# Designing a minibinder for a Tautonia S30EA protein

How does a binder grip a surface made largely of loops, where small side chains offer little to enclose and backbone groups need hydrogen-bond partners? This site on the sigma 54 modulation protein / S30EA ribosomal protein from Tautonia poses that problem.

Target sequence, possibly one domain of the protein: MRVVVRGVGVVVDRAIREHAGRRVGSALGRFGPRLGRVTLRLSIDGGSAVPGVRCGVTLGMPDGSVGVEDSGDEAFEAISRAVDRAGRALGREVDRRRAAI

Starting binder, 83 residues: MDEEFQREYEKLADEIGPDEAREFMNLFIFYLYAYQKKKAGDKKFKESAKYFKKKLKKLIKSSPNGKIIEKFYKKLSKKYLGQ

Folding the sequences together gives this model.
């Protein structure tokens, strides 16, 4: 499982990359055998009058991908929220596939 | 552009450390975003532009690195805001 963090108009540094790695490990580690690349994309979220950060998460698997996004007041919060949402989305997908068998 | 802001962050982080440099650069980026939106006619960003400018000035005043941060604030304001 490889974690990649990219930013557009948002500073990405070692602390942000380390936070992303820890959150991905915590929320997605139980799915590790299924996951190849986990990509986080940070950008400015201008959807409200007070800008924040948006984090898009793409979970790469041999048989497809799962994409989610969430936002926060800053990069650390946006990452935490989006990665937690990704873990829930992947958990539902795994449960769906198990039920279909 | 993103490479230019990343480069400015690295310069500031070399002088004052990564945590305070990141705080400053993110506040400045939000200020610039809100300022540019307001200037382009989106008046809902008028108050947020004031808010982030106030937070930047508070950081400069309260930080032991305030003189260095203010130097960067003035440089970036001139470059991106024409100030």
């Amino acid at each position: 499982m490889r974690v990649v963090v990219r930013g557009v108009g948002v500073v990405v540094d070692r602390a942000i990359r380390e936070h992303a790695g820890r959150r991905v490990g915590s929320a997605l580690g139980r799915f590790g055998p299924r996951l190849g690349r986990v990509t986080l994309r940070l950008s400015i979220d201008g959807g409200s009058a007070v800008p924040g950060v948006r984090c898009g998460v793409t979970l790469g698997m041999p048989d497809g991908s799962v994409g989610v996004e969430d936002s926060g007041d800053e990069a650390f919060e946006a990452i935490s929220r989006a990665v937690d949402r990704a873990g829930r989305a992947l958990g539902r997908e795994v449960d769906r596939r198990r039920a279909a068998i | 552009m993103d490479e230019e802001f990343q480069r400015e962050y690295e310069k500031l982080a070399d002088e004052i450390g990564p945590d305070e440099a990141r705080e400053f650069m993110n506040l400045f980026i939000f200020y610039l975003y809100a300022y540019q939106k307001k200037k382009a006619g989106d008046k809902k960003f008028k108050e947020s532009a004031k808010y982030f400018k106030k937070k930047l000035k508070k950081l400069i005043k309260s930080s032991p690195n305030g003189k260095i941060i203010e130097k960067f604030y003035k440089k970036l304001s001139k470059k991106y805001l024409g100030q």

Binder helices 1 and 2 meet the target's V8 to D13 stretch, while helices 2 and 3 meet its glycine-rich I44 to V53 segment. Every structure and binding outcome here comes from computation, not measurement. Each trial alters the parent, meaning the best design so far.

## Trial 1

Problem: Is the M25I, Y33H variant predicted to improve on the parent?

Solution: No, it is a large step backward. Binder Y33 lies against target I44, G46 and P51, whereas H33 keeps only I44. Binder I25 gains packing against target V11, but other binder residues lose contacts with target I44 and V50. The smaller, more polar ring may be responsible, though neither substitution is isolated.

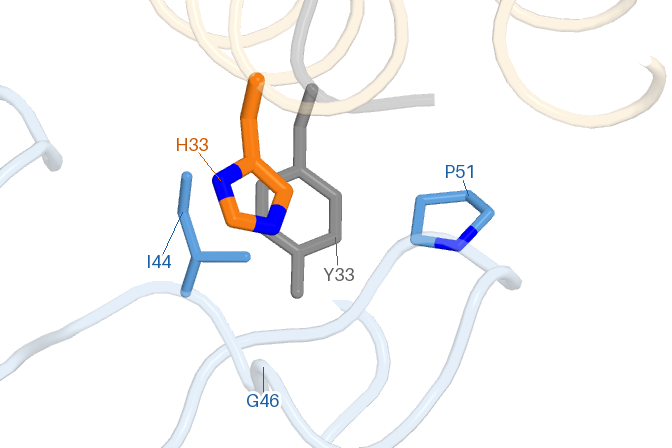
Y33H beside target I44, G46 and P51, with the old side chain gray, the new one orange and the target blue. These views use one predicted model apiece and draw its polar contacts as dashes; only those that persist from model to model count as bonds in the text.

## Trial 2

Problem: With K44R and Y51H, is the binder predicted to become less sticky?

Solution: No, it is predicted to be stickier, and it becomes the parent. In helix 3, binder K44 rests against target A49, while R44 only grazes G47 and A49. Binder position 51 has no consistent contact before or after, so the contacts do not explain the gain.

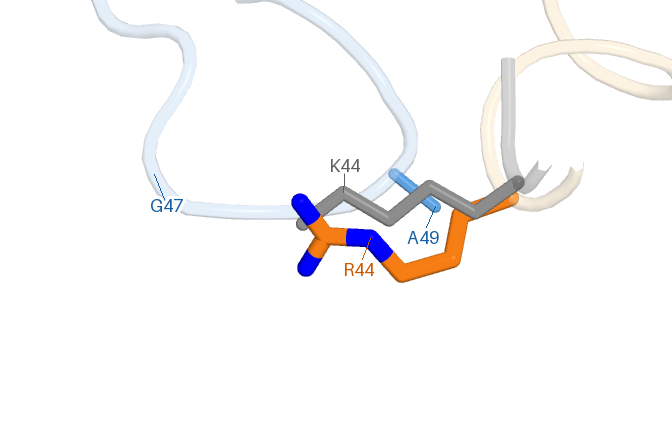
K44R beside target G47 and A49.

## Trial 3

Problem: How does F45Y affect the modelled bound state?

Solution: It is destabilised, so the parent stays. Binder F45 lies against target S48, A49 and P51. Tyrosine hydrogen-bonds to the backbone of target G46 and S48 and keeps A49, but loses P51. The new bonds may not repay the cost of taking a hydroxyl out of water.

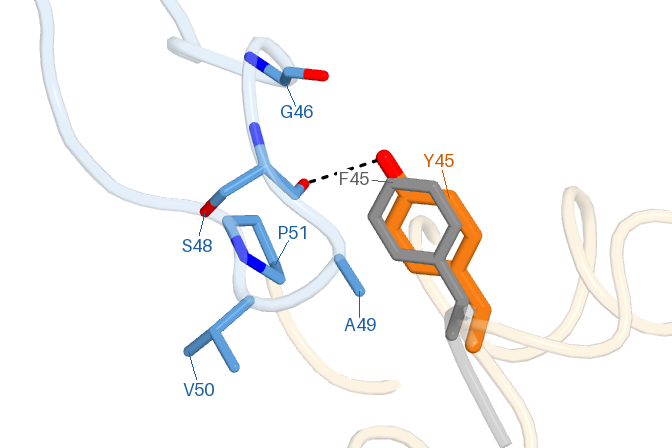
F45Y beside target G46, S48, A49 and P51.

## Trial 4

Problem: Should F30L, A34S and K46L leave predicted binding intact, or change it?

Solution: They change it for the better, and all are carried forward. Binder L30 keeps phenylalanine's contacts with target P51 and G52 but drops V53. Binder S34 newly brushes target P51, and position 46 stays off the interface. Elsewhere, binder N26 gains packing and a hydrogen bond to target V11's backbone, while binder S48 loses target V50. That bond may help, but no single substitution can be credited.

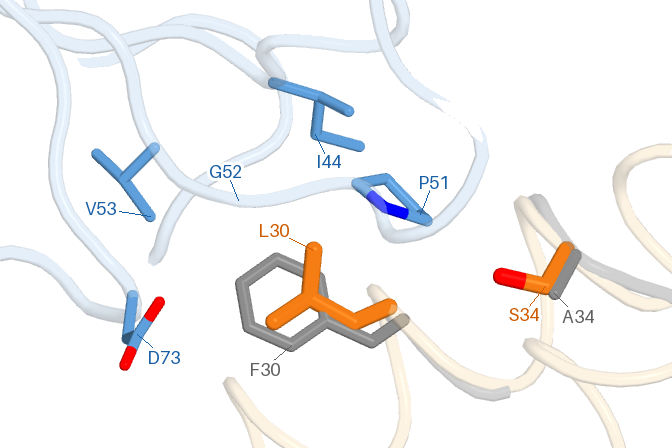
F30L and A34S beside target P51, G52 and V53.

## Trial 5

Problem: Do F5Q and I29V improve predicted binding?

Solution: No, they are a step backward. Binder I29 spans target G9 and I44, while valine, one carbon shorter, reaches only I44. Binder position 5 trades a glancing contact with target V11 for one with G9. Lost reach at 29 is one plausible cause.

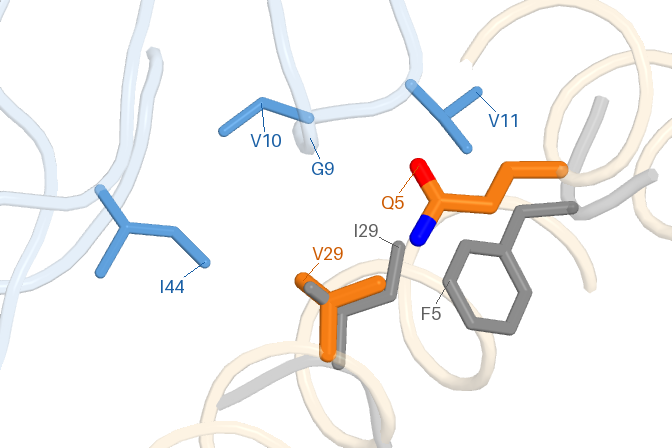
I29V and F5Q beside target G9, V11 and I44.

## Trial 6

Problem: Are I16L and F45Y predicted to make the binder less sticky?

Solution: Yes, its predicted grip weakens. Binder position 16 stays clear of the target. Binder Y45 again bonds to the backbone of target G46 and S48, this time keeping P51 and adding A49. Losing P51 therefore cannot explain both tyrosine results, which suggests that the hydroxyl itself suits this loop poorly.

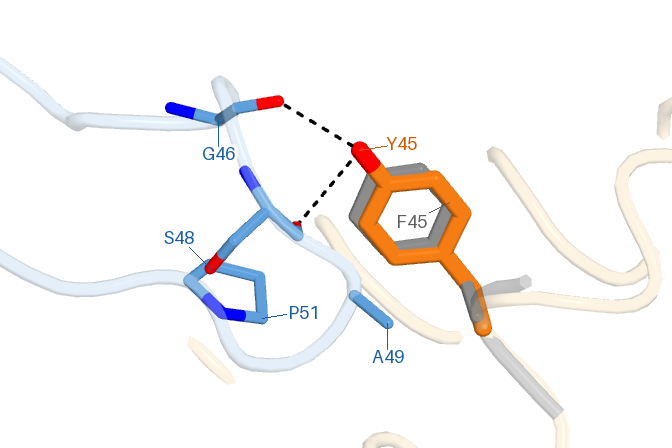
F45Y beside target G46, S48, A49 and P51.

## Trial 7

Problem: What do Y9L, N26F and I29V do to the modelled bound state?

Solution: They strongly destabilise it. Binder Y9 covers target V11 and D13 and hydrogen-bonds to D13, whereas L9 merely grazes V11. Binder F26 exchanges asparagine's bond to target V11 for packing against V10, I16 and A75. Binder V29 again misses target G9, and binder D2 lets go of target V8 and G9. The new nonpolar contacts apparently cannot offset these losses.

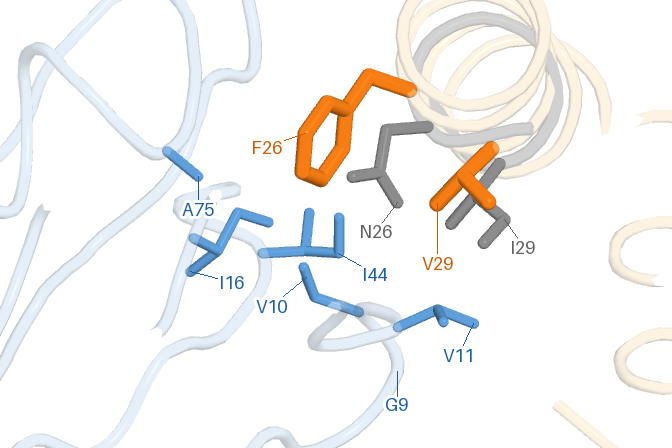
N26F and I29V beside target G9, V10, V11, I16, I44 and A75.

## Trial 8

Problem: Are Q6L and S48T expected to leave binding intact?

Solution: No, predicted binding becomes far worse. In the parent, binder Q6 brushes target V11 and V12, and binder S48 hydrogen-bonds to target A49's backbone. The variant cannot be placed reliably, so its contacts are unknown. Threonine's branch might crowd the loop, but Q6L could also be responsible.

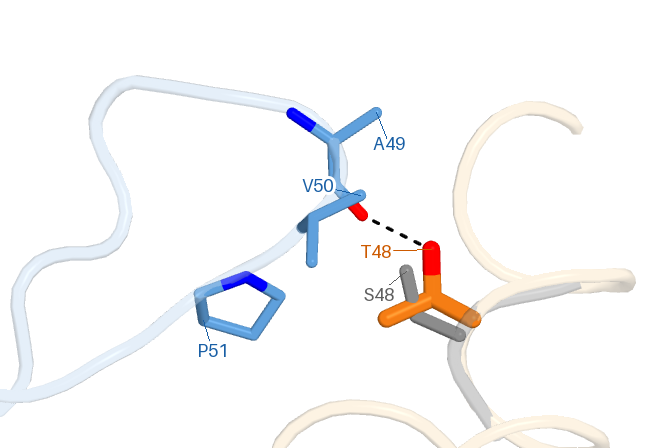
S48T beside target A49, V50 and P51.

## Trial 9

Problem: Is R22K a predicted improvement over the parent?

Solution: No, it is a major setback. Binder R22 forms a salt bridge with target D13 and lies against I16 and F76. With lysine, no dependable arrangement of the complex emerges. Charge alone thus seems insufficient, and arginine's reach and flat guanidinium group probably matter.

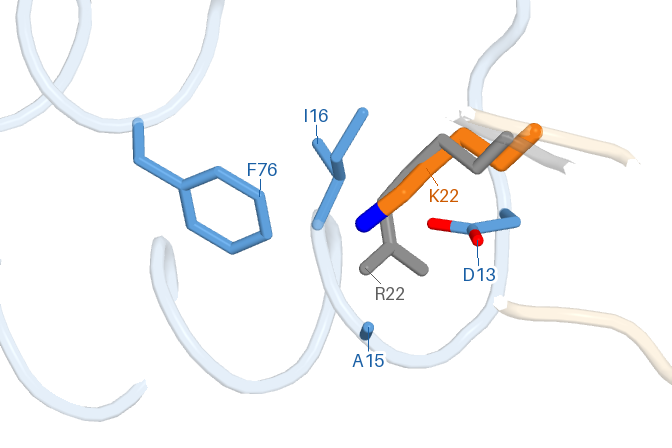
R22K beside target D13, I16 and F76.

## Trial 10

Problem: Does Y33F make the modelled binder less sticky?

Solution: No, it is predicted to be about equally sticky, and the parent keeps tyrosine. Both rings sit against target I44, G46 and P51. The hydroxyl appears dispensable, with the six-membered ring doing the work on this nonpolar patch.

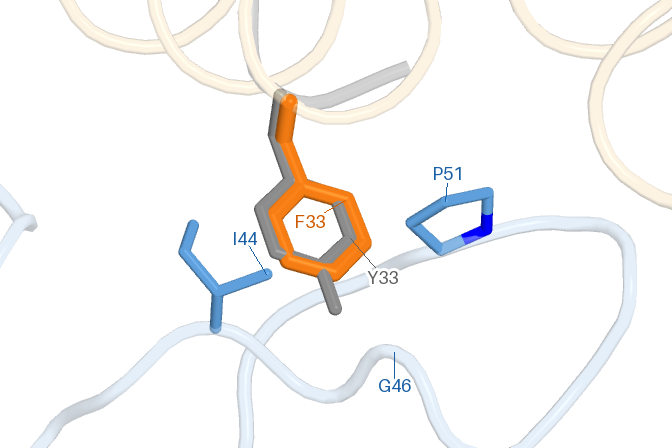
Y33F beside target I44, G46 and P51.

## Trial 11

Problem: How do Q6I, D19E and L30K affect the computed bound state?

Solution: It is greatly destabilised. Binder K30 keeps target G52 and bonds to D73's backbone, but gives up leucine's contact with P51. Binder position 6 loses its light contacts, position 19 shifts from grazing target A15 to grazing D13, and binder Y9 loses its bond to D13. Charge may be unwelcome at 30, and binder E19 may repel target D13.

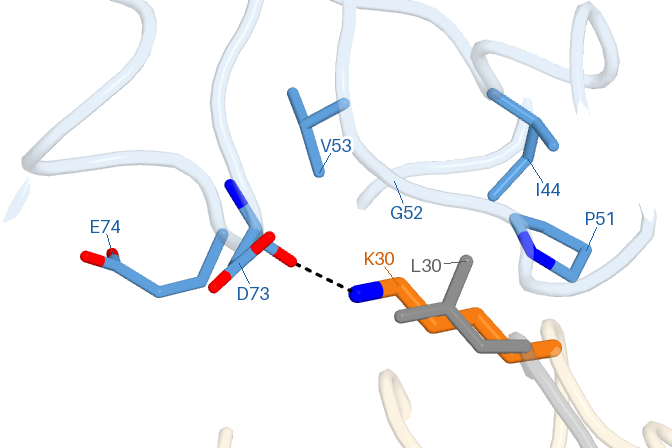
L30K beside target P51, G52 and D73.

## Trial 12

Problem: Should D19F and L30T preserve predicted binding, or change it?

Solution: They change it much for the worse. Binder F19, like aspartate, only skims target A15. Binder T30 reduces leucine's packing against target P51 and G52 to a faint touch on P51, and binder I29 loses target I44. Threonine may be too short and polar here.

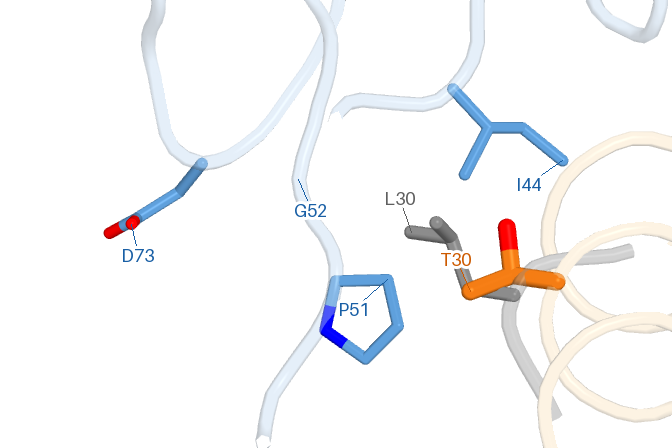
L30T beside target I44, P51 and G52.

## Trial 13

Problem: Is the D2Y, D19G variant predicted to bind better?

Solution: No, it is a step backward. Binder D2 contacts target V8 and hydrogen-bonds to G9's backbone, while Y2 simply rests on G9. Binder G19 loses a faint contact with target A15. Either the missing bond or glycine's tendency to loosen a helix could account for the decline.

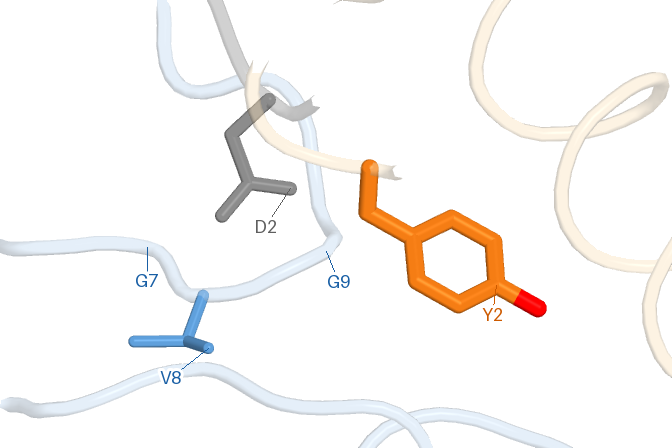
D2Y beside target G7, V8 and G9.

## Trial 14

Problem: With D2E, R22L and L30F, does predicted stickiness fall?

Solution: Yes, sharply. Binder L22 contacts target V11 and D13 but forfeits the salt bridge, I16 and F76. Binder E2 keeps target V8 without the bond to G9, and binder Y9 and N26 also lose their hydrogen bonds. Binder F30 adds target I44 and V53, and binder F5 and M25 gain contacts. Extra packing again seems a poor replacement for polar pairing.

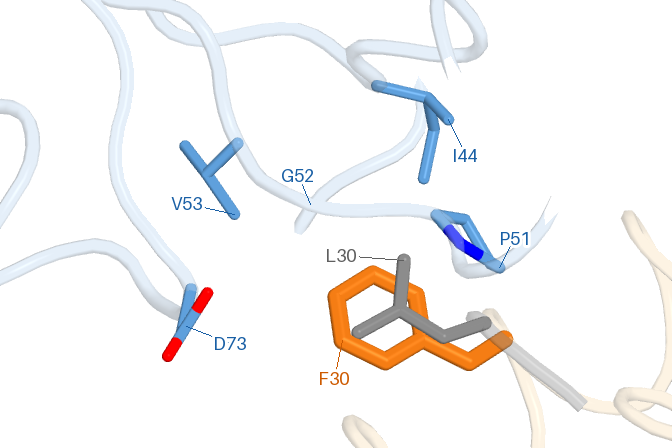
L30F beside target I44, P51, G52 and V53.

## Trial 15

Problem: What is the impact of H51M and F52W on the modelled bound state?

Solution: It is strongly destabilised. Binder M51 and S48 both gain packing against target V50. However, where binder F52 sits against target P51, W52 only brushes V50 and P51. The larger ring may fit poorly, though its effect cannot be separated from methionine's.

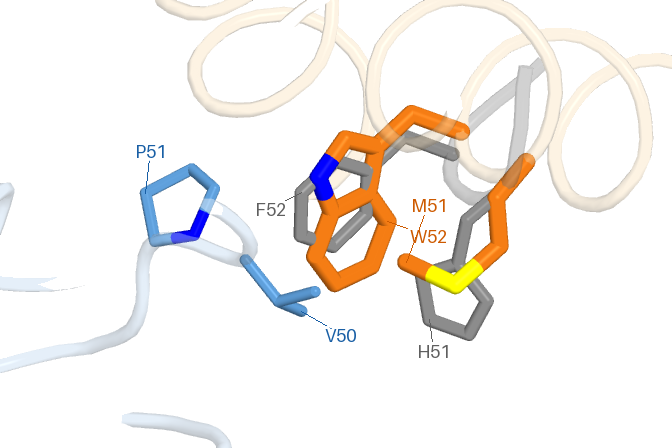
F52W and H51M beside target V50 and P51.

## Trial 16

Problem: Is F45W expected to leave binding intact, or change it?

Solution: Predicted binding changes greatly for the worse. Binder W45 retains phenylalanine's contact with target P51 and adds G46 and S48, so lost contacts are not the explanation. Together with the tyrosine trials, this suggests that the loop disfavors a larger, more polar ring here.

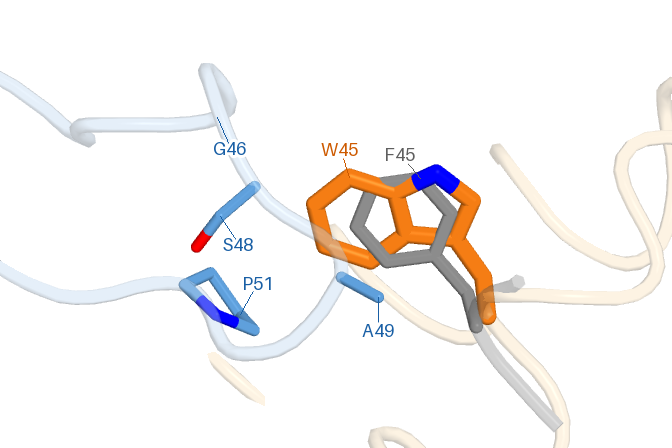
F45W beside target G46, S48 and P51.

## Trial 17

Problem: Does S48G improve on the parent's predicted binding?

Solution: Yes, by a wide margin, and it is carried forward. Binder S48 hydrogen-bonds to target A49's backbone, and G48 does so through its own backbone. Binder E47 now settles against target A49 and V50, and binder H51 against V50, although binder I29 loses target I44 and binder L30 loses target G52. Removing the side chain probably lets the loop approach helix 3 more closely.

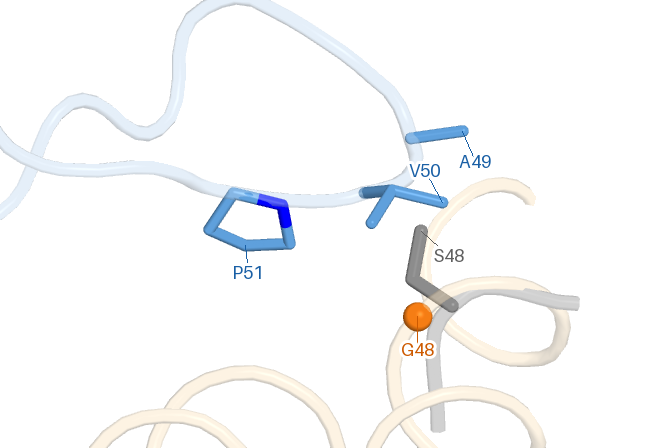
S48G beside target A49, V50 and P51.

## Trial 18

Problem: Do Y9W, P18I and L30P lower predicted stickiness?

Solution: Yes, drastically, so the parent stays. In the parent, binder Y9 bonds to target D13, binder P18 grazes that residue, and binder L30 meets target I44 and P51. The variant yields no trustworthy complex to compare. Proline may distort helix 2, and tryptophan lacks tyrosine's hydroxyl, but neither cause is isolated.

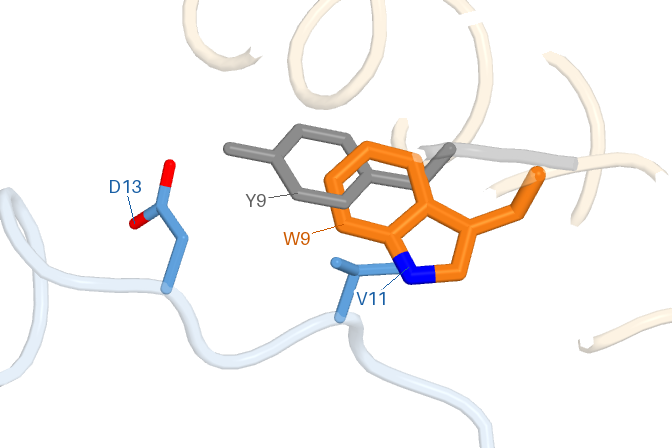
Y9W beside target V11 and D13.

## What this target wants

The best design comes from trial 17 and carries F30L, A34S, K44R, K46L, S48G and Y51H. Its interface is confidently modelled, and it is predicted to bind far better than the start.

Final sequence: MDEEFQREYEKLADEIGPDEAREFMNLFILYLYSYQKKKAGDKRFLEGAKHFKKKLKKLIKSSPNGKIIEKFYKKLSKKYLGQ

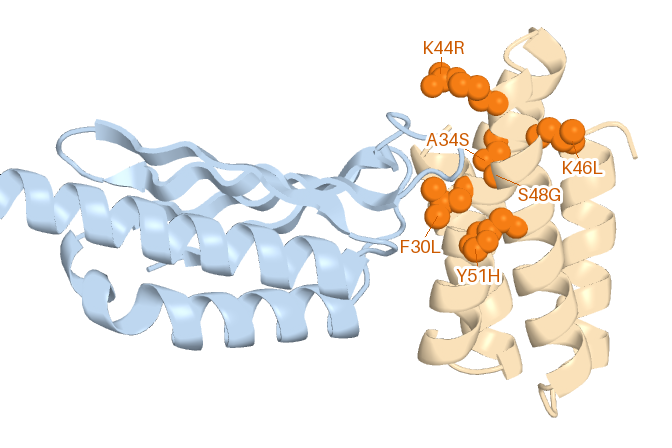
The final complex, with the target pale blue, the binder pale orange and side chains that differ from the start as orange spheres.

Around target V8 to D13, the predictions favor specific polar partners. The clearest is binder R22, which even lysine cannot replace. Binder D2, Y9 and N26 hydrogen-bond to target G9, D13 and V11 respectively, though evidence for their importance comes only from combined substitutions.

Around target I44 and P51, they favor nonpolar side chains of fitting size: phenylalanine at binder position 45, tyrosine or phenylalanine at 33 and, less certainly, binder L30 and F52, with I29 reaching target G9. Opposite target A49, they strongly favor glycine at binder position 48, with binder E47 and H51 against target V50.

The predictions argue against enlarging the ring at binder position 45 and, more tentatively, against polar residues or proline at 30 and against trading the established hydrogen bonds for hydrophobic bulk.